# Nanobody variants against a cyanobacterial DUF433 protein

The target, a DUF433 domain-containing protein from Cyanobacteriota: MNKRTQLLEVIAALPEELVDQALNYVQMLQHPIQITPGVCGGQARIRNTRIPLWTLVSYRQQGAPDEELLANYPGLTAEDLSAAWHYYEQNPEQIDQEIAQDDLV

The starting nanobody (VHH): EVQLVESGGGLVKPGGSLRLSCAASGRTLQYGDVAWFRQAPGKEREFVSAIKNRGSTHYADSVKGRFTISRDNAKNSLYLQMNSLRAEDTAVYYCAAKKLLYDIRIPELYDYWGQGTLVTVSS

Folding the sequences together gives this model.
Amino acid sequence: MNKRTQLLEVIAALPEELVDQALNYVQMLQHPIQITPGVCGGQARIRNTRIPLWTLVSYRQQGAPDEELLANYPGLTAEDLSAAWHYYEQNPEQIDQEIAQDDLV
Amino acid sequence: EVQLVESGGGLVKPGGSLRLSCAASGRTLQYGDVAWFRQAPGKEREFVSAIKNRGSTHYADSVKGRFTISRDNAKNSLYLQMNSLRAEDTAVYYCAAKKLLYDIRIPELYDYWGQGTLVTVSS
């Protein structure tokens, strides 16, 4: 049995009270950048972590290689970083503003 | 993980100078916010100075113009030059570093702390 078929069978057998939680996990796997009011001040973050994208971008702009970021943040993956860099390319003004605001405090 | 070791504390007369050092091992300090805090007997730990990850320096009002923070990335070290010392500067001084780039003045946001070095300013 391939993994996709196995996954579908597990999902089909879920008790109804767990369906919303399972849906949230699958959506997070498909959308590695999340924006949630009240979490990280509503700033974009990596999956369900409390790591804002602007912190990763700020480190990178100071010369930190991906290897250093992965070592500093257990649980992040290279795919997470790739998604963060792509998001920044699509939202540079948003992220630049967040970095600039941090520098003031 | 990061280990921080402060040195350079001691007894000095008012108006004197001291230079504190903080040597880091395990991981580099160059990418994150790094700071000095101090704690006088019977008081809460208070912010002294920080270098933010982008290089800007910040000081508590009580030390501006007298203290200078610096970082040597090649030696993985943080320094605090303290001039024109006053009795009110007497405290244990702590080096601190953090992974996340949030408010530099809140001690609870710092992930790594040294054991401290005592500075006593007395006649």
């Amino acid at each position: 049995m391939n993994k996709r078929t196995q996954l579908l069978e597990v999902i089909a057998a879920l008790p109804e009270e767990l369906v919303d939680q399972a849906l949230n996990y699958v959506q997070m796997l498909q959308h590695p950048i999340q924006i949630t009011p009240g979490v990280c001040g509503g700033q974009a973050r990596i999956r369900n972590t409390r790591i804002p994208l602007w912190t990763l971008v700020s480190y990178r702009q100071q010369g930190a290689p991906d290897e250093e970021l992965l070592a500093n943040y257990p649980g992040l993956t290279a795919e997470d970083l790739s998604a963060a860099w792509h998001y920044y390319e699509q939202n540079p003004e948003q992220i630049d503003q967040e970095i600039a605001q941090d520098d003031l405090v | 993980e990061v280990q921080l070791v402060e040195s350079g504390g001691g007894l000095v007369k008012p108006g004197g100078s001291l230079r504190l050092s903080c040597a880091a091992s395990g991981r580099t300090l160059q990418y994150g916010d790094v700071a000095w805090f101090r704690q006088a007997p019977g008081k809460e730990r208070e912010f002294v100075s920080a270098i933010k990850n982008r290089g800007s320096t910040h000081y508590a009002d009580s030390v501006k113009g007298r203290f200078t923070i610096s970082r040597d990335n090649a030696k993985n070290s943080l320094y605090l030059q303290m001039n024109s010392l006053r009795a009110e500067d007497t405290a244990v001084y702590y080096c601190a570093a953090k992974k996340l780039l949030y408010d530099i003045r809140i001690p609870e946001l710092y992930d790594y702390w040294g054991q401290g070095t005592l500075v006593t300013v007395s006649s």

The site was largely helical. In the starting model, the binder's CDR1 lay against target Tyr59 and residues from Gln62 to Asn72. CDR2 met target Ser58, Gln61 and the acidic Asp102 and Asp103, while CDR3 covered target Pro52, Trp54, Thr55 and Tyr73.

All structures and binding outcomes here came from computation, not experiment. Numbering is sequential along each chain rather than by an antibody scheme, and every change was made in the binder.

## Tyr31→Met + Asn53→Arg

This candidate's predicted binding underperformed the starting design. In CDR1, Tyr31 had rested on target Tyr59, Gln62, Gly63, Ala64 and Glu68, while Asn53 in CDR2 hydrogen-bonded to target Ser58. The variant could not be placed reliably. Losing the broad ring, crowding a small polar site with arginine, or both could have been responsible.

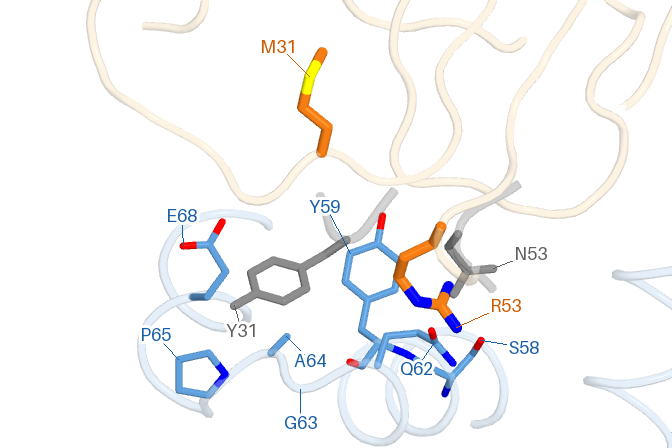
Tyr31→Met + Asn53→Arg laid onto the earlier pose near target Ser58, Tyr59 and Gln62, with old side chains gray, new ones orange and target residues blue. Here and below, any dashes link polar atoms that lie close in one sampled model; the text counts only contacts that most of the models share.

## Leu101→Ala + Tyr102→Gly

In this variant, modelled recognition of the target was intact, about level with the start. In CDR3, Ala101 kept leucine's contact with target Trp54 but lost Thr55 and Tyr59. Gly102 gave up tyrosine's packing on target Pro52 and only grazed target Asp102. Either those contacts mattered little or the changes offset each other. Neither was carried forward.

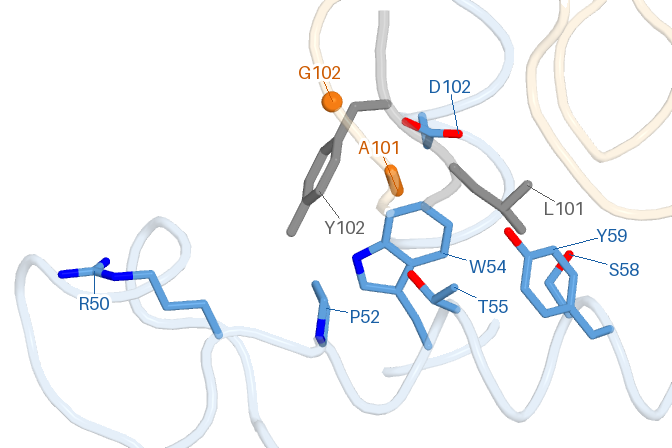
Leu101→Ala + Tyr102→Gly beside target Pro52, Trp54, Thr55 and Tyr59.

## Thr28→Val + Leu101→Lys

With these changes installed, the nanobody was predicted to be an inferior binder. Thr28 in CDR1 had only brushed target Glu68, whereas Leu101 had sat against target Trp54, Thr55 and Tyr59. No dependable complex emerged. Burying a charge on that aromatic patch was plausibly costly, though the valine may have contributed.

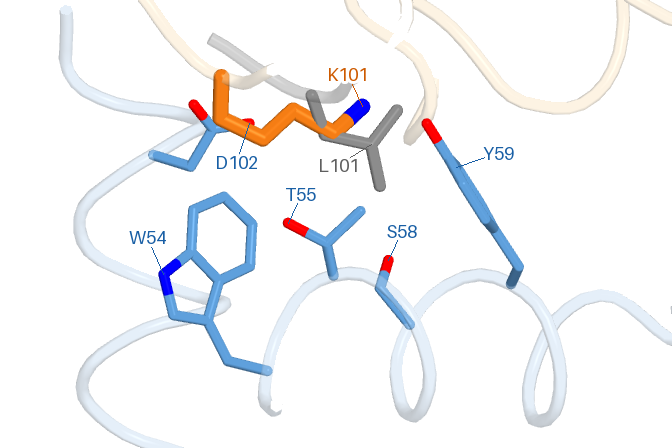
Leu101→Lys beside target Trp54, Thr55 and Tyr59.

## Arg54→Asn

The Arg54→Asn candidate's computed binding fell below that of the start. This CDR2 arginine had hydrogen-bonded to target Gln61 and lain along Gln62 and Ile99. The variant's placement was uncertain, but asparagine probably lacked the reach for those contacts, and it removed a positive charge near an acidic surface.

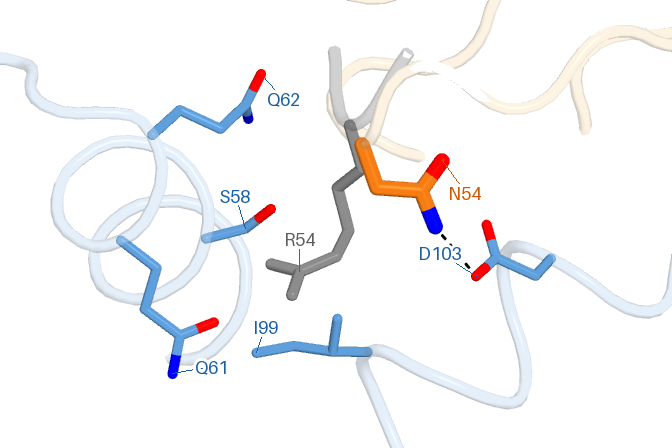
Arg54→Asn near target Gln61, Gln62 and Ile99.

## Arg54→Lys + Leu100→Tyr

Predicted recognition was poorer in this variant than in the start, and the model settled on no clear pose. Lysine kept the charge at position 54 but lacked arginine's flat, hydrogen-bonding guanidinium group. Tyrosine added bulk in CDR3, where Leu100 had met target Tyr73. Their effects could not be separated.

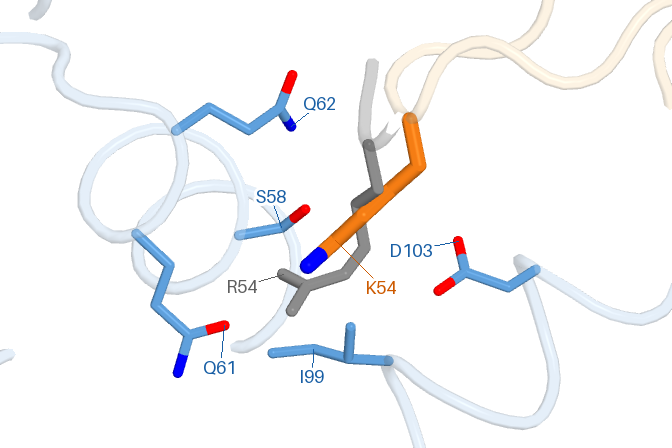
Arg54→Lys near target Gln61, Ile99 and Asp103.

## Arg27→Lys + Arg54→Asn

With this pair in place, the nanobody was expected to bind less well than the start. Arg27 in CDR1 had touched target Ala71 and hydrogen-bonded to Asn72, and no trustworthy pose showed whether lysine could substitute. Arg54→Asn had been unfavorable alone, so the result said little about position 27.

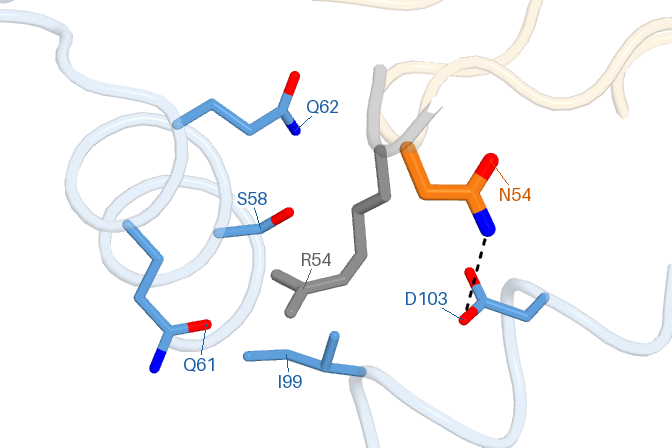
Arg54→Asn among target Ser58, Gln61, Gln62 and Ile99.

## Lys98→Asn + Leu101→Gly

This candidate outperformed the start in predicted binding and became the best design so far. In CDR3, Lys98 had skimmed target Tyr59, and Asn98 made no lasting contact. Gly101 kept only faint contact with target Trp54 and Thr55.

Those local losses did not explain the gain. The binder may have settled differently, since its Arg54 gained packing on target Gln61 and Asp103, and its Ser56 backbone bonded to that aspartate.

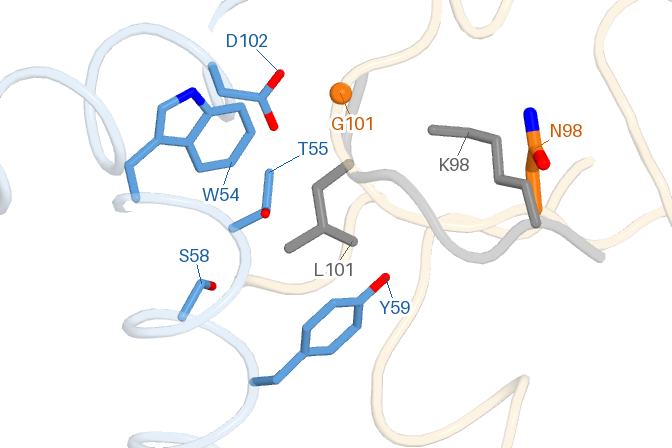
Lys98→Asn + Leu101→Gly beside target Trp54, Thr55 and Tyr59.

## Gly101→Leu + Tyr102→Gly

Modelled recognition was far better in this variant than in the best design so far. The restored Leu101 again covered target Trp54, Thr55 and Tyr59. Binder Tyr102 had no longer held a steady contact, whereas the Gly102 backbone hydrogen-bonded to target Asp102.

Glycine's flexibility may have let the loop form that bond while seating the leucine, though neither change was tested alone. Both were carried forward with Asn98.

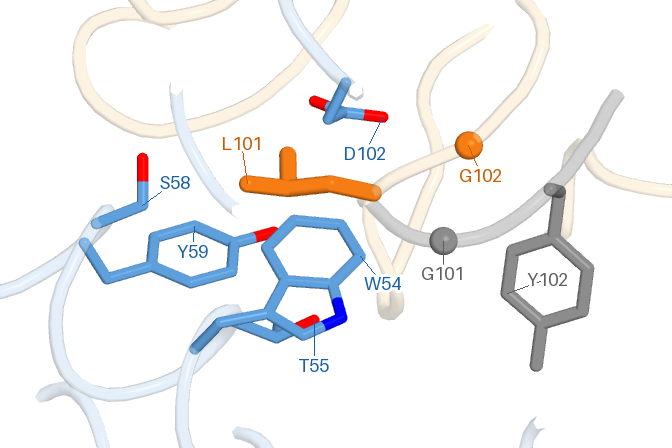
Gly101→Leu + Tyr102→Gly beside target Trp54, Tyr59 and Asp102.

## Arg27→Asn

With Arg27→Asn installed, the binder was predicted to be inferior to the best design so far. Arginine had hydrogen-bonded to target Tyr59 and Asn72, while asparagine scarcely reached target Ala71 and Asn72. A polar side chain apparently needed length as well to be useful here.

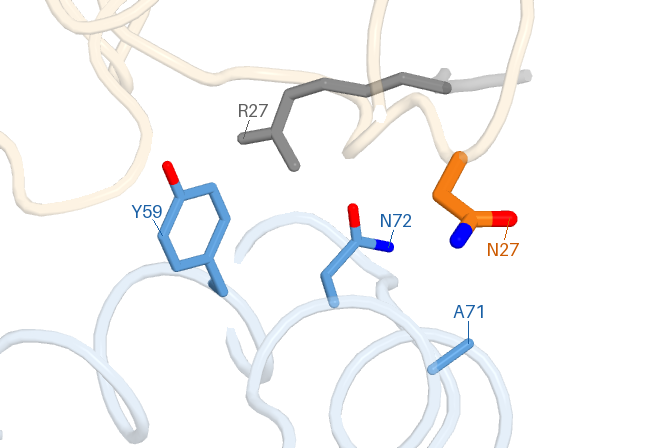
Arg27→Asn near target Tyr59, Ala71 and Asn72.

## Asn53→Ser

The Asn53→Ser candidate's computed binding fell far short of the best design so far. Serine lost the hydrogen bond to target Ser58, probably because its hydroxyl could not span the same gap as the amide. Binder Arg27 also lost its bonds to target Tyr59 and Asn72, suggesting a disturbance beyond CDR2.

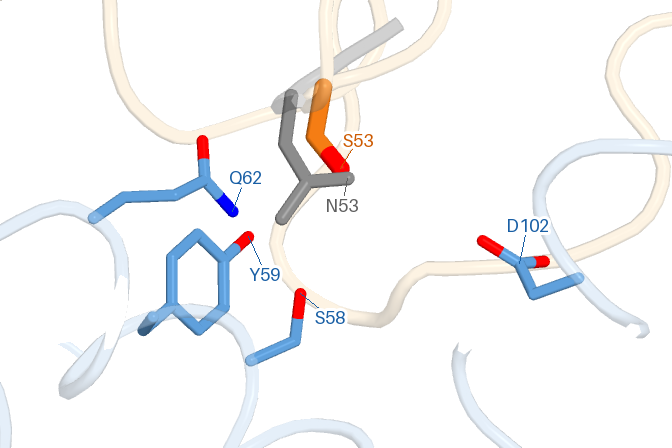
Asn53→Ser beside target Ser58 and Gln62.

## Thr28→Ile

In the Thr28→Ile variant, predicted recognition was far poorer. Threonine had hardly met target Glu68, and isoleucine added packing on target Tyr59. However, binder Arg27 lost its hydrogen bonds to target Tyr59 and Asn72, and binder Tyr31 left target Pro65. The new hydrophobic contact seemed to come at the expense of the surrounding loop.

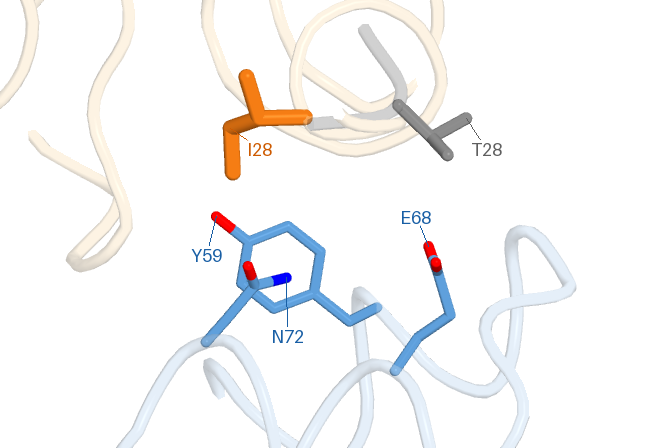
Thr28→Ile near target Tyr59, Glu68 and Asn72.

## Arg54→Ile + Leu101→Tyr

Carrying these changes, the nanobody was expected to be a much weaker binder. Ile54 kept contact with target Asp103 but lost Ile99. Tyr101 left leucine's patch to touch target Cys40 and hydrogen-bond to Arg50. The pose shifted, and binder Tyr31 lost target Gln62 and Gly63. The ring may have been too large for leucine's place, but either change could have driven the decline.

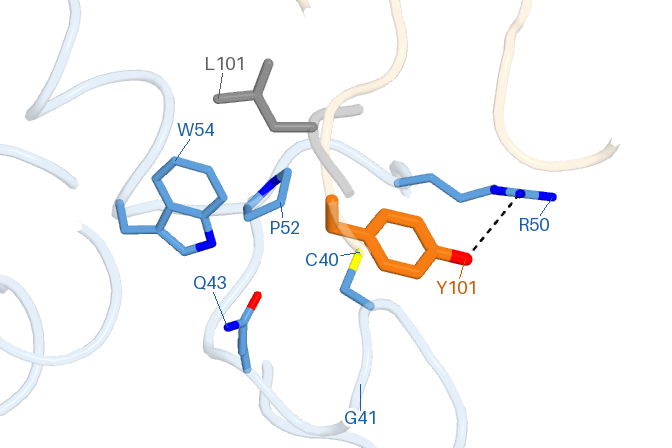
Leu101→Tyr near target Cys40, Arg50 and Trp54, with the old binder laid onto the new pose.

## Tyr31→Phe + Lys99→Met

This candidate's predicted binding trailed the best design so far by a wide margin. Phe31 retained tyrosine's packing except on target Pro65. In CDR3, Met99 kept the backbone bonds to target Tyr59 and Tyr73 but lost lysine's packing on Tyr73. Binder Arg27 also lost its bond to target Tyr59. These differences were modest for so large a drop, so the missing hydroxyl or charge may have mattered.

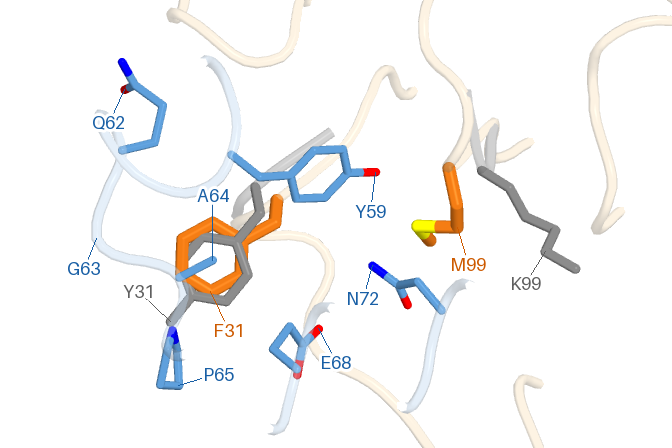
Tyr31→Phe + Lys99→Met near target Tyr59, Pro65, Glu68 and Asn72.

## Gly32→Asn + Leu100→Pro

Computed recognition was much poorer in this variant. Asn32 in CDR1, like glycine, only brushed target Tyr59. Pro100 traded leucine's contacts with target Ile51 and Tyr73 for Tyr59. Removing glycine and adding proline both restrict a backbone, so either could have strained its loop.

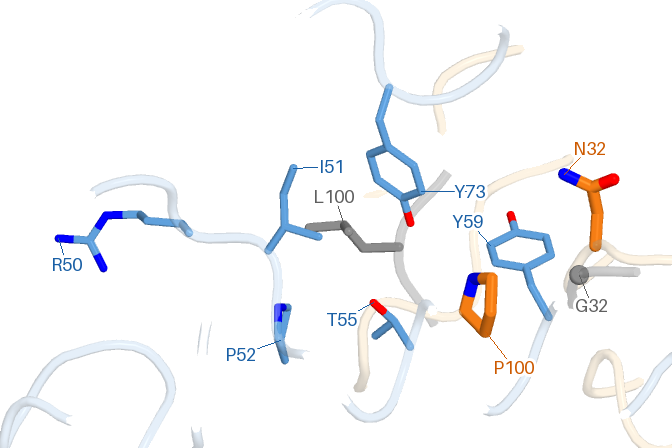
Gly32→Asn + Leu100→Pro beside target Ile51, Tyr59 and Tyr73.

## Gly102→Met

With Gly102→Met installed, the binder was predicted to be far inferior. Glycine's backbone had bonded to target Asp102, and the variant gave no convincing complex. A side chain may have hindered that loop shape. Size alone did not explain the lost pose, because earlier designs had accommodated tyrosine here.

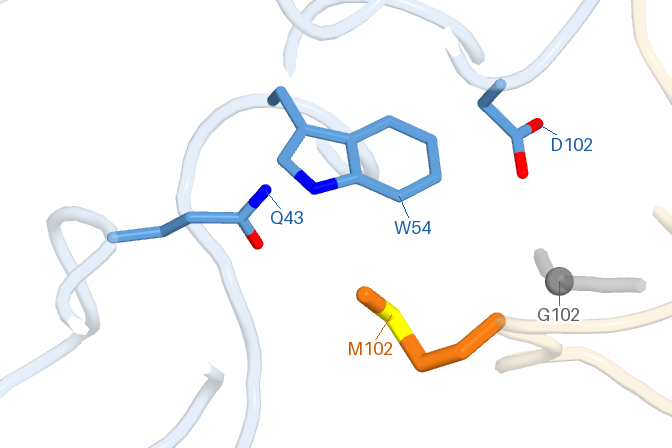
Gly102→Met near target Gln43, Trp54 and Asp102.

## Leu29→Ile

The Leu29→Ile candidate outperformed the best design so far in predicted binding and was kept. Neither side chain at this CDR1 position touched the target steadily. Binder Arg27 exchanged its bond to target Tyr59 for a salt bridge with Glu68 and packing on Ala71. Binder Lys99 gained a bond to the backbone of target Asn72, while binder Tyr31 left target Pro65. The benefit was presumably indirect, through the loop's internal packing.

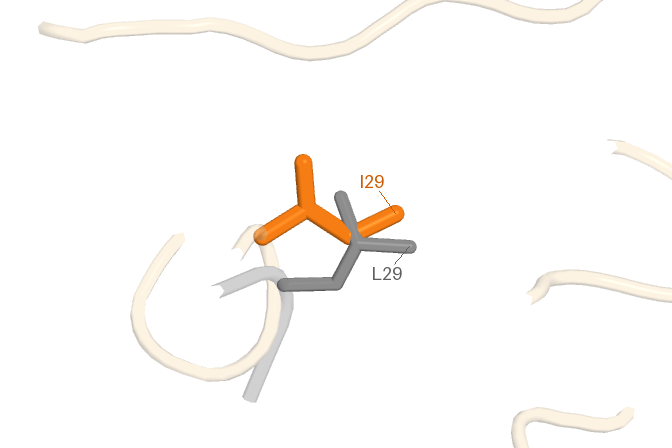
Leu29→Ile, with no target residue close enough to be drawn.

## Leu29→Ile + Lys98→Asn + Tyr102→Gly

The best design overall combined these changes and was predicted to bind far better than the start, with a confidently modelled interface.

Its sequence: EVQLVESGGGLVKPGGSLRLSCAASGRTIQYGDVAWFRQAPGKEREFVSAIKNRGSTHYADSVKGRFTISRDNAKNSLYLQMNSLRAEDTAVYYCAANKLLGDIRIPELYDYWGQGTLVTVSS

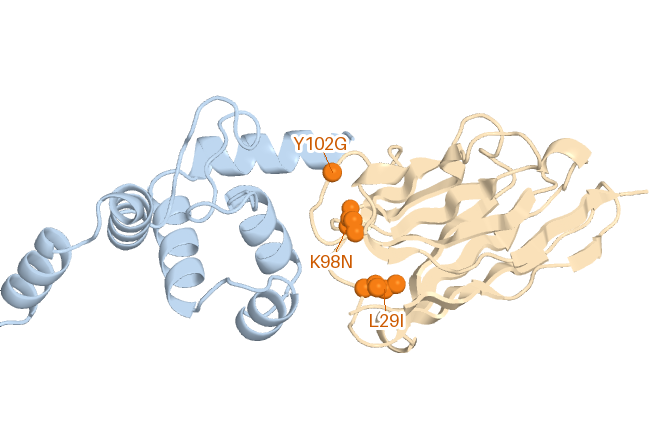
The final complex, with the target pale blue, the binder pale orange and side chains that differ from the start as orange spheres.

## What this target wants from a binder

In CDR1, the predictions favored a long, positive Arg27 near target Glu68, and Tyr31 spread across target Tyr59 and Gln62 to Ala64. In CDR2, they favored the Asn53 amide at target Ser58 and the reach of Arg54 toward target Ile99 and Asp103. Binder Lys52, never varied, formed a salt bridge with target Asp102.

In CDR3, the favored design used the Lys99 backbone to bond to target Tyr59 and Tyr73. Its aliphatic Leu100 met target Ile51 and Tyr73, and its Leu101 covered the target's Trp54 patch, followed by a flexible Gly102. Smaller residues at 101 were tolerated in paired changes. Binder positions with little direct contact also counted, with threonine preferred at 28 and isoleucine at 29.

The predictions argued against shortening binder residues 27, 53 or 54, and against isoleucine at 28 or methionine at 102. Replacing Tyr31, Lys99 or Leu100, or putting lysine or tyrosine at 101, also looked unfavorable, although that evidence came only from paired changes.